Nanobody variants against a CBS domain-containing protein

The target is a CBS domain-containing protein from Bacteriovoracales, possibly a single domain of it: MENMTANMYVISNLTFLAPESTVFDAYERMKRDQIHHIPVVANGEAIGIISDRDLQFVTLAGNSQNIKCKDIMTEAPVIVDTTTPLTDVADLMIGKKVNSVLINNSEGKVVGIFTSTDALKLLATQK

The starting nanobody, numbered sequentially like the target, is: QVQLQESGGGLVQAGGSLRLSCAASGNIPRFPSMGWYRQAPGKEREFVAAILRRGVTLYADSVKGRFTISRDNAKNTVYLQMNSLKPEDTAVYYCASEGDLYWGQGTQVTVSS

Here is the predicted structure of the unmutated complex.
Amino acid sequence: MENMTANMYVISNLTFLAPESTVFDAYERMKRDQIHHIPVVANGEAIGIISDRDLQFVTLAGNSQNIKCKDIMTEAPVIVDTTTPLTDVADLMIGKKVNSVLINNSEGKVVGIFTSTDALKLLATQK
Amino acid sequence: QVQLQESGGGLVQAGGSLRLSCAASGNIPRFPSMGWYRQAPGKEREFVAAILRRGVTLYADSVKGRFTISRDNAKNTVYLQMNSLKPEDTAVYYCASEGDLYWGQGTQVTVSS
Repeated sequence: MENMTANMYVISNLTFLAPESTVFDAYERMKRDQIHHIPVVANGEAIGIISDRDLQFVTLAGNSQNIKCKDIMTEAPVIVDTTTPLTDVADLMIGKKVNSVLINNSEGKVVGIFTSTDALKLLATQK
Repeated sequence: QVQLQESGGGLVQAGGSLRLSCAASGNIPRFPSMGWYRQAPGKEREFVAAILRRGVTLYADSVKGRFTISRDNAKNTVYLQMNSLKPEDTAVYYCASEGDLYWGQGTQVTVSS
């Protein structure tokens, strides 16, 4: 448990979106992959993050094919490296008041995500 | 926990103007997406306007050109300026944050002919 790091949440086929992807693309990817947060990535680097709640106003206004991810994303996502202990990640999430963090490899490329749901699932398995 | 407090509703003559305010408090993210819905008696709630995290504004077709949404990020407050009001704009107006995750209690707008 003490040796658990962000490396446990590195994903070989991480779902991400380009800044020019539409809100419709984001919605379809979240639905298909059953996820609620997607990093927005340019040149392998995370530049933002989008949640399913961000999409709702755009969909209701009927603009999902016209609005781009870059227009709605939260900039400056919280990022940790793969060696960061999960307890430190959780502390960071609490302190920054965020429900997800992105995980970078040593080359600065986004390779994973850790969410509040992941933290709850992890806690539940430690019983 | 987010609390939303609407204000600025009232009775106005057709062609008049009102400005609604919605103050957000509690554990809110920086620059939340916020918006307005409305519901007339016996009708379904409908989208009116929203302002997204990066300042993009969205409007229902029925209010475009007449309503303007704006935000004061320092006060976590969103405004809906409603001009050229029509009787069909009569409704309870609800503020919402983060899509439809958080809702206020609503403020009545009545437009008389």

All structures and binding outcomes here are computed predictions, and none has been tested experimentally.

1. Problem: How does glycine in place of the binder's Ser33 affect the predicted thermodynamic favourability of binding? Solution: It goes up, and this variant becomes the working design. Ser33, in CDR1, rests against Phe57 on a target helix, which glycine only grazes. The binder's Glu98 now reaches that ring, and a backbone hydrogen bond to target Gln56 passes from Asp100 to Gly99. Removing the side chain may let CDR3 settle closer.

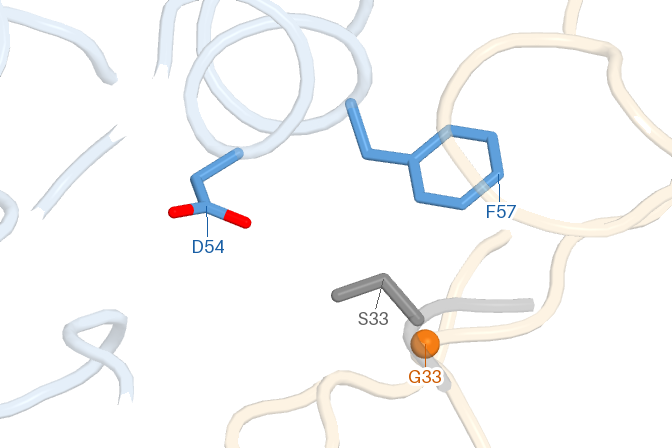
Glycine in place of Ser33 near target Asp54 and Phe57, with the old side chain gray, the new residue orange and the target's residues blue. In every panel, a dashed line is a polar contact in that particular model; the description keeps to bonds found in a majority of the models.

2. Problem: How's predicted binding affected by methionine in place of the binder's Leu58? Solution: Very negatively. Leu58, in CDR2, lies against the target's Phe57, Val58, Ala61 and Asn63. The variant cannot be placed reliably on the target. Methionine is also hydrophobic, but its longer, more flexible chain may fit this patch poorly.

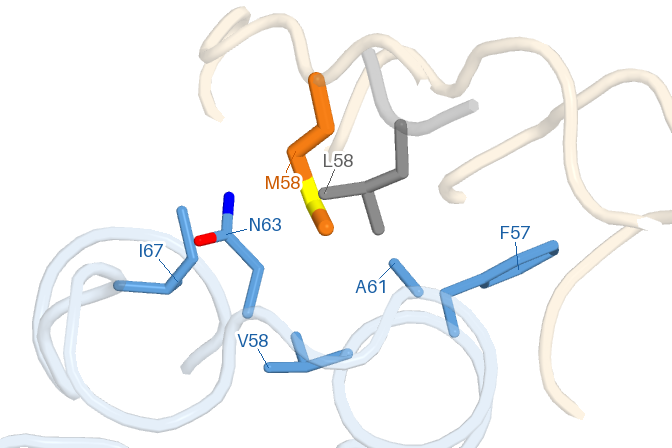
Methionine in place of Leu58, with target Phe57, Val58, Ala61, Asn63 and Ile67.

3. Problem: A variant with histidine in place of the binder's Arg53 and glutamate in place of its Leu101 is predicted to bind about as well as the working design. True or false? Solution: False; it is predicted to bind better, and both mutations are kept. In CDR2, histidine gives up arginine's hydrogen bonds to target Thr74 and the Ile72 backbone, leaving only faint contact. In CDR3, Glu101 forms a salt bridge with the target's Arg53, where leucine merely packs. The binder's Val56 also gains contact with target Asp71, and Glu98 with target Arg53. The charge pairing is a plausible cause, though neither mutation is tested alone.

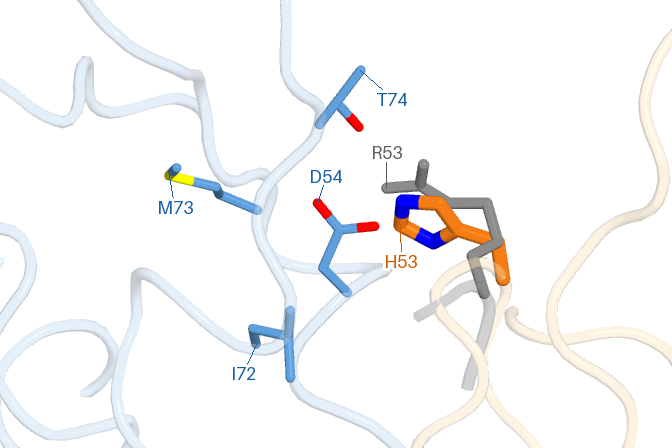
Histidine in place of the binder's Arg53, with target Asp54, Ile72, Met73 and Thr74.

4. Problem: What does leucine in place of the binder's Glu98 do to the predicted favourability of binding? Solution: It goes down sharply. Glu98, in CDR3, touches the target's Arg53, Asp54 and Phe57, while leucine keeps only Phe57. The like-charge clash with Asp54 disappears, but a bulky hydrophobic group probably suits this charged neighbourhood badly.

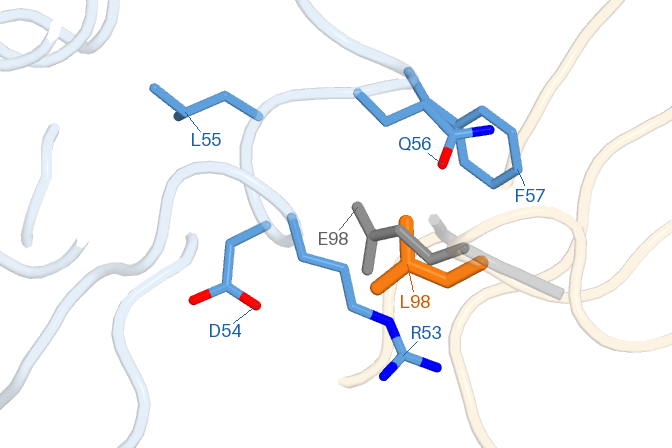
Leucine in place of Glu98, with target residues Arg53 through Phe57.

5. Problem: How's modelled binding affected by aspartate in place of the binder's Pro29 and threonine in place of its Gly99? Solution: Negatively. Asp29, in CDR1, makes a salt bridge with target Lys97, which proline hardly reaches. Thr99 leans on target Arg53, and the backbone bond to Gln56 shifts to Glu98. Meanwhile, target Arg53 loses its contact with Glu98 and its salt bridge with Glu101. That disturbance of CDR3 may outweigh the new charge pair.

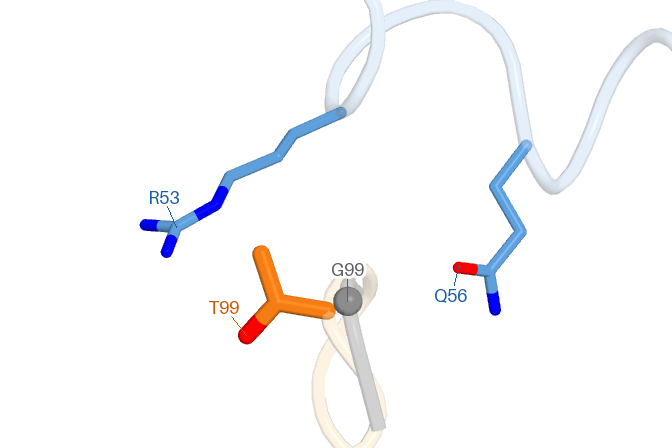
Threonine in place of Gly99, with target Arg53 and Gln56.

6. Problem: Threonine in place of the binder's Leu58, with tyrosine in place of its Glu98, leaves predicted binding about equal. True or false? Solution: False; predicted binding is far worse, and no dependable binding position emerges. Both original residues touch target Phe57. A hydroxyl in the largely hydrophobic patch at 58 or a large ring at 98 could be responsible.

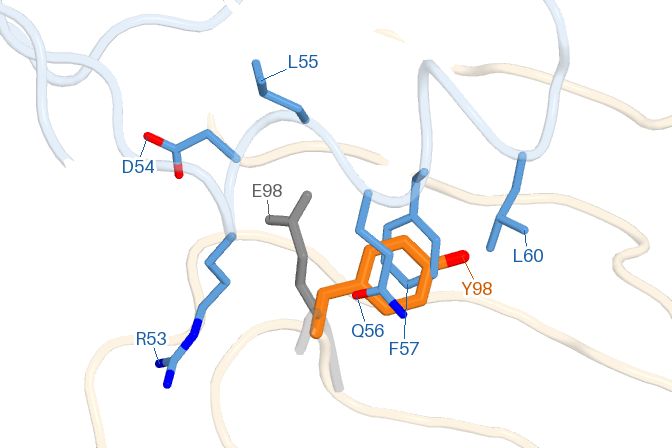
Tyrosine in place of Glu98, overlaid on the earlier design's pose, with target Arg53 through Phe57 and Leu60.

7. Problem: How does the computed favourability of binding respond to lysine in place of the binder's Glu98? Solution: It goes down. Lysine turns the repulsion from target Asp54 into a salt bridge and still touches target Arg53 and Phe57. The binder's His53 even gains a hydrogen bond to the target's Met73 backbone. These contacts do not explain the decline, though a positive charge beside target Arg53 may be costly.

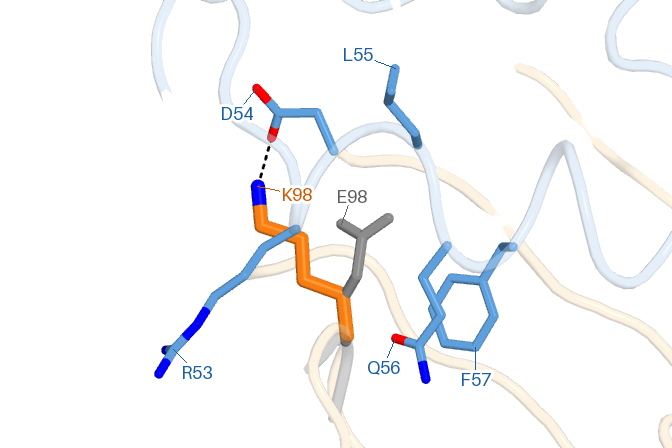
Lysine in place of Glu98, with target residues Arg53 through Phe57.

8. Problem: How's predicted binding affected by leucine in place of the binder's His53 and isoleucine in place of its Leu58? Solution: Very negatively. Leu53 loses histidine's light touch on target Ile72 to Thr74. Ile58 keeps target Phe57 and Val58 but trades Ala61 and Asn63 for Ile67, and the binder's Arg54 comes off target Ile72. CDR2 seems to sit less well, through either mutation or both.

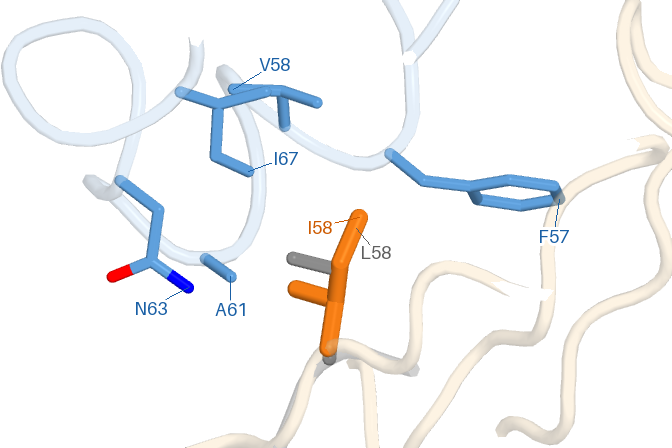
Isoleucine in place of Leu58, with target Phe57, Val58, Ala61, Asn63 and Ile67.

9. Problem: A variant with threonine in place of the binder's Gly33 is predicted to match the working design. True or false? Solution: False; it is expected to bind far worse. Glycine just brushes target Phe57, and with threonine the complex has no convincing arrangement. Together with the serine result, this suggests that the ring needs the space.

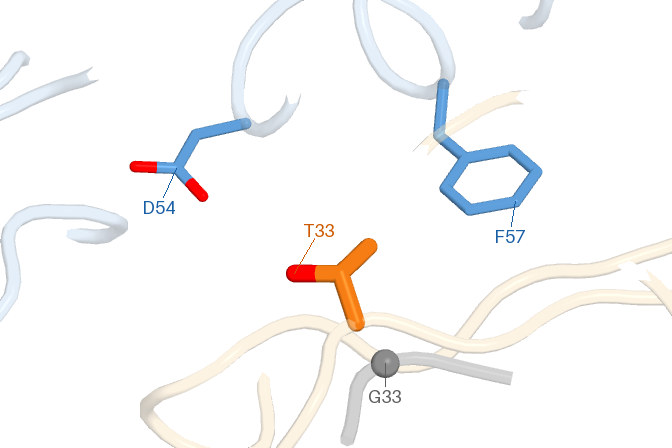
Threonine in place of Gly33, with target Asp54 and Phe57.

10. Problem: How does leucine in place of the binder's Gly35 affect the predicted favourability of binding? Solution: It goes down steeply. This CDR1 glycine also sits at the edge of target Phe57, and the variant has no reliable placement. Leucine probably fills room that the ring occupies.

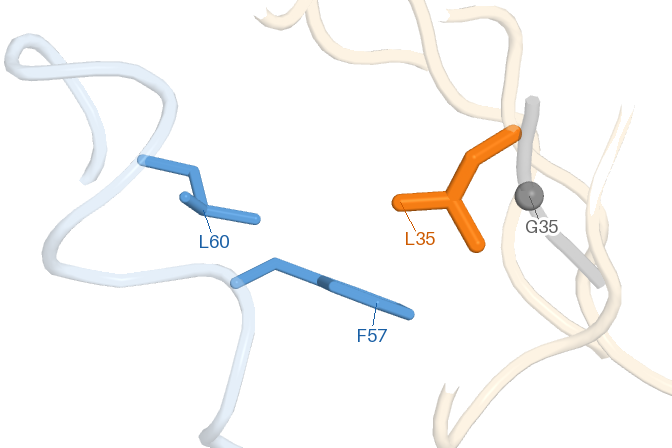
Leucine in place of Gly35, with target Phe57 and Leu60.

11. Problem: How's computed binding affected by aspartate in place of the binder's Glu101? Solution: It isn't, really, so glutamate stays. Both acids form a salt bridge with target Arg53, suggesting that charge matters more here than length.

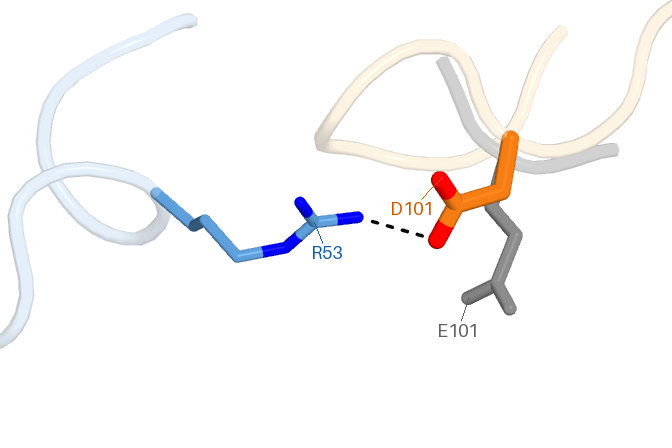
Aspartate in place of Glu101, with target Arg53.

12. Problem: Asparagine in place of the binder's Pro29, with serine in place of its Glu98, gives about equal predicted binding. True or false? Solution: True, and the working design is unchanged. Asn29 makes no lasting contact. Ser98 keeps only target Phe57, while the binder's Pro32 takes up Arg53 and Asp54 on the target, and Val56 leaves target Asp71. Gains and losses may cancel, and a small polar residue appears tolerable at 98.

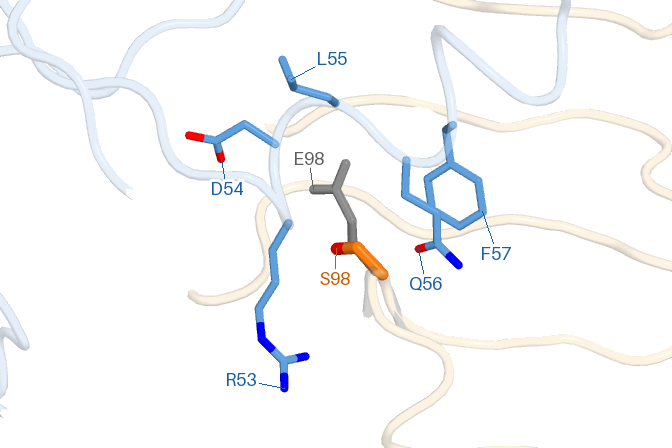
Serine in place of Glu98, with target residues Arg53 through Phe57.

13. Problem: What happens to the predicted favourability of binding with valine in place of the binder's Arg54 and histidine in place of its Leu58? Solution: It drops greatly, and the variant finds no trustworthy position on the target. Arg54, in CDR2, hydrogen-bonds to the target's Asp71 backbone, lies against Ile72 and forms a salt bridge with Glu75. Valine's side chain can make neither polar link, while histidine brings a polar ring to leucine's patch. Either could explain the drop.

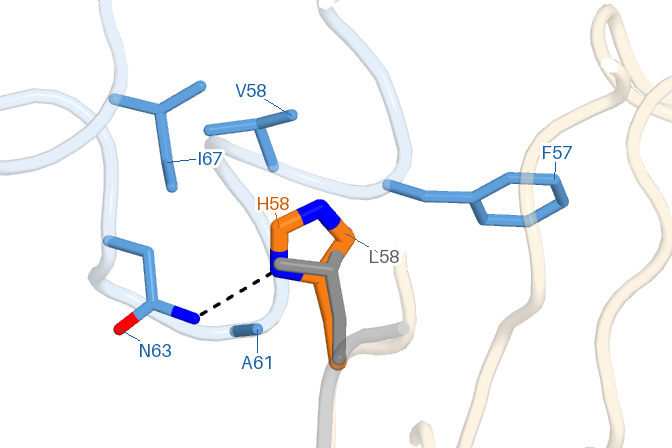
Histidine in place of Leu58, with target Phe57, Val58, Ala61, Asn63 and Ile67.

14. Problem: How's modelled binding affected by proline in place of the binder's Gly33 and leucine in place of its Arg54? Solution: Very negatively. Pro33 presses against target Phe57. Leu54 touches target Asp71 and Glu75 but lacks the hydrogen bond and salt bridge, and the binder's Leu58 loses target Asn63. Crowding and lost polar contacts may both contribute.

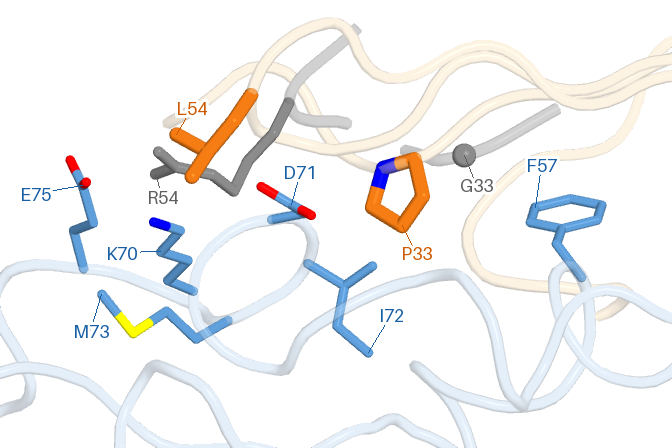
Leucine in place of Arg54 and proline in place of Gly33, with target Phe57, Lys70 through Met73, and Glu75.

15. Problem: A variant with glycine in place of both the binder's Arg54 and its Asp100 is predicted to bind about as well as the working design. True or false? Solution: False; it is predicted to bind worse. Gly54 retains only a trace of contact with target Asp71, and Gly100, in CDR3, loses the hydrogen bond to target Gln56. Two polar anchors vanish together, so their separate costs are unknown.

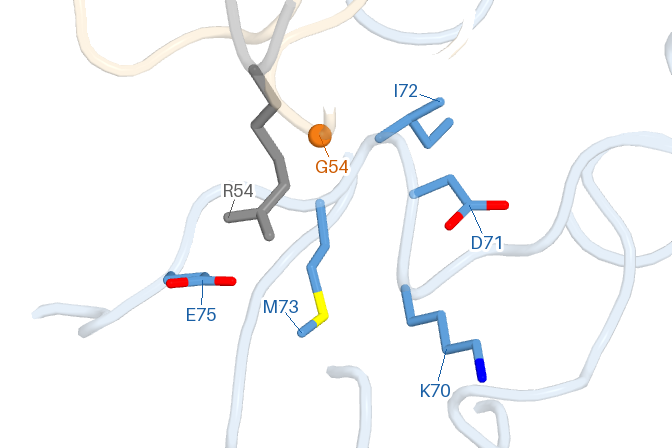
Glycine in place of Arg54, with target Lys70 through Met73, and Glu75.

16. Problem: How does isoleucine in place of the binder's Pro29 affect the computed favourability of binding? Solution: It is essentially unaffected, so proline stays. Isoleucine lies more fully against target Lys97, and the binder's His53 and Glu98 gain hydrogen bonds to the target backbone at Met73 and Phe57, respectively. The contacts do not show why these additions bring no benefit.

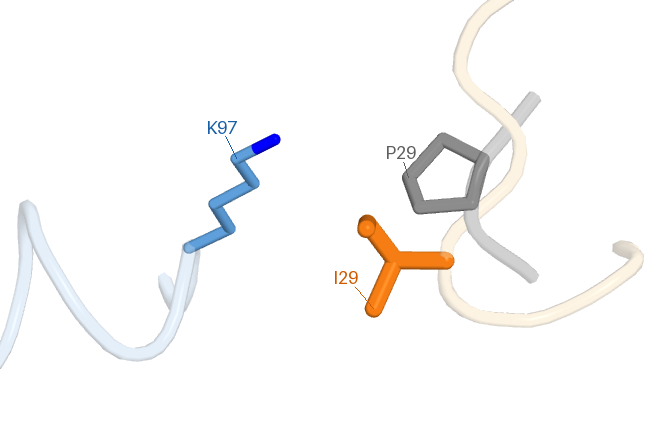
Isoleucine in place of Pro29, with target Lys97.

17. Problem: How's predicted binding affected by valine in place of the binder's Leu58 and aspartate in place of its Glu98? Solution: Positively, and both mutations join the working design. Valine keeps target Phe57, Ala61 and Asn63 but lets go of target Val58. Asp98 keeps target Arg53 and Phe57, with its charge still near Asp54. The binder's His53 gains target Thr74 and a hydrogen bond to the Ile72 backbone, and Arg54 gains one to the Met73 backbone, although Leu52 leaves Phe57. The shorter side chains may allow a snugger fit, but neither can be credited alone.

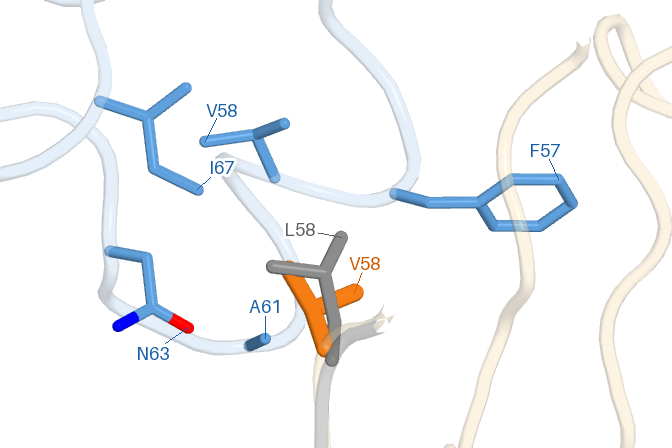
Valine in place of Leu58, with target Phe57, Val58, Ala61, Asn63 and Ile67.

The best design overall carries Gly33, His53, Val58, Asp98 and Glu101, and is predicted to bind far better than the start, with a moderately confident interface: QVQLQESGGGLVQAGGSLRLSCAASGNIPRFPGMGWYRQAPGKEREFVAAILHRGVTVYADSVKGRFTISRDNAKNTVYLQMNSLKPEDTAVYYCASDGDEYWGQGTQVTVSS

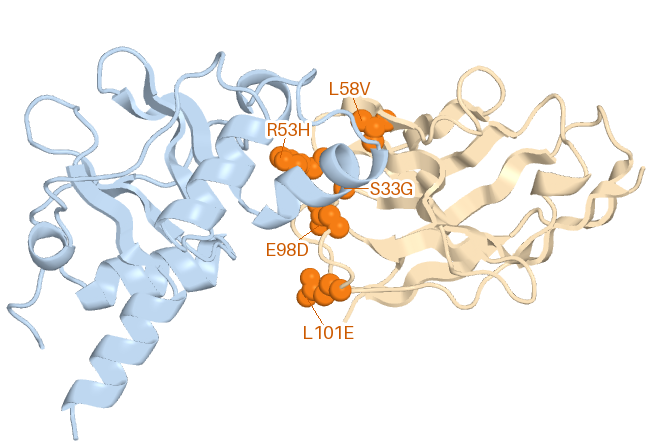
The whole final complex, with the target pale blue, the binder pale orange and the side chains that differ from the start as orange spheres.

The predictions favour a binder that surrounds target Phe57 without crowding it. The binder's Tyr37, Phe47 and Ala50, never varied here, supply packing, while glycines at 33 and 35 appear to leave room. Position 58 does best with a compact hydrophobic residue, leucine or, alongside Asp98, valine.

Around that centre, the predictions favour polar partners: the binder's Arg54 for target Glu75 and the nearby backbone, His53 beside target Ile72 and Thr74, Gly99 and Asp100 for target Gln56, and either acid at 101 for target Arg53. Position 98 suits an acid or perhaps a small polar residue. Much of this rests on paired mutations. The clearest things to avoid are added bulk at 33 or 35, methionine at 58, and leucine or lysine at 98, and extra contact from position 29 brings no predicted gain.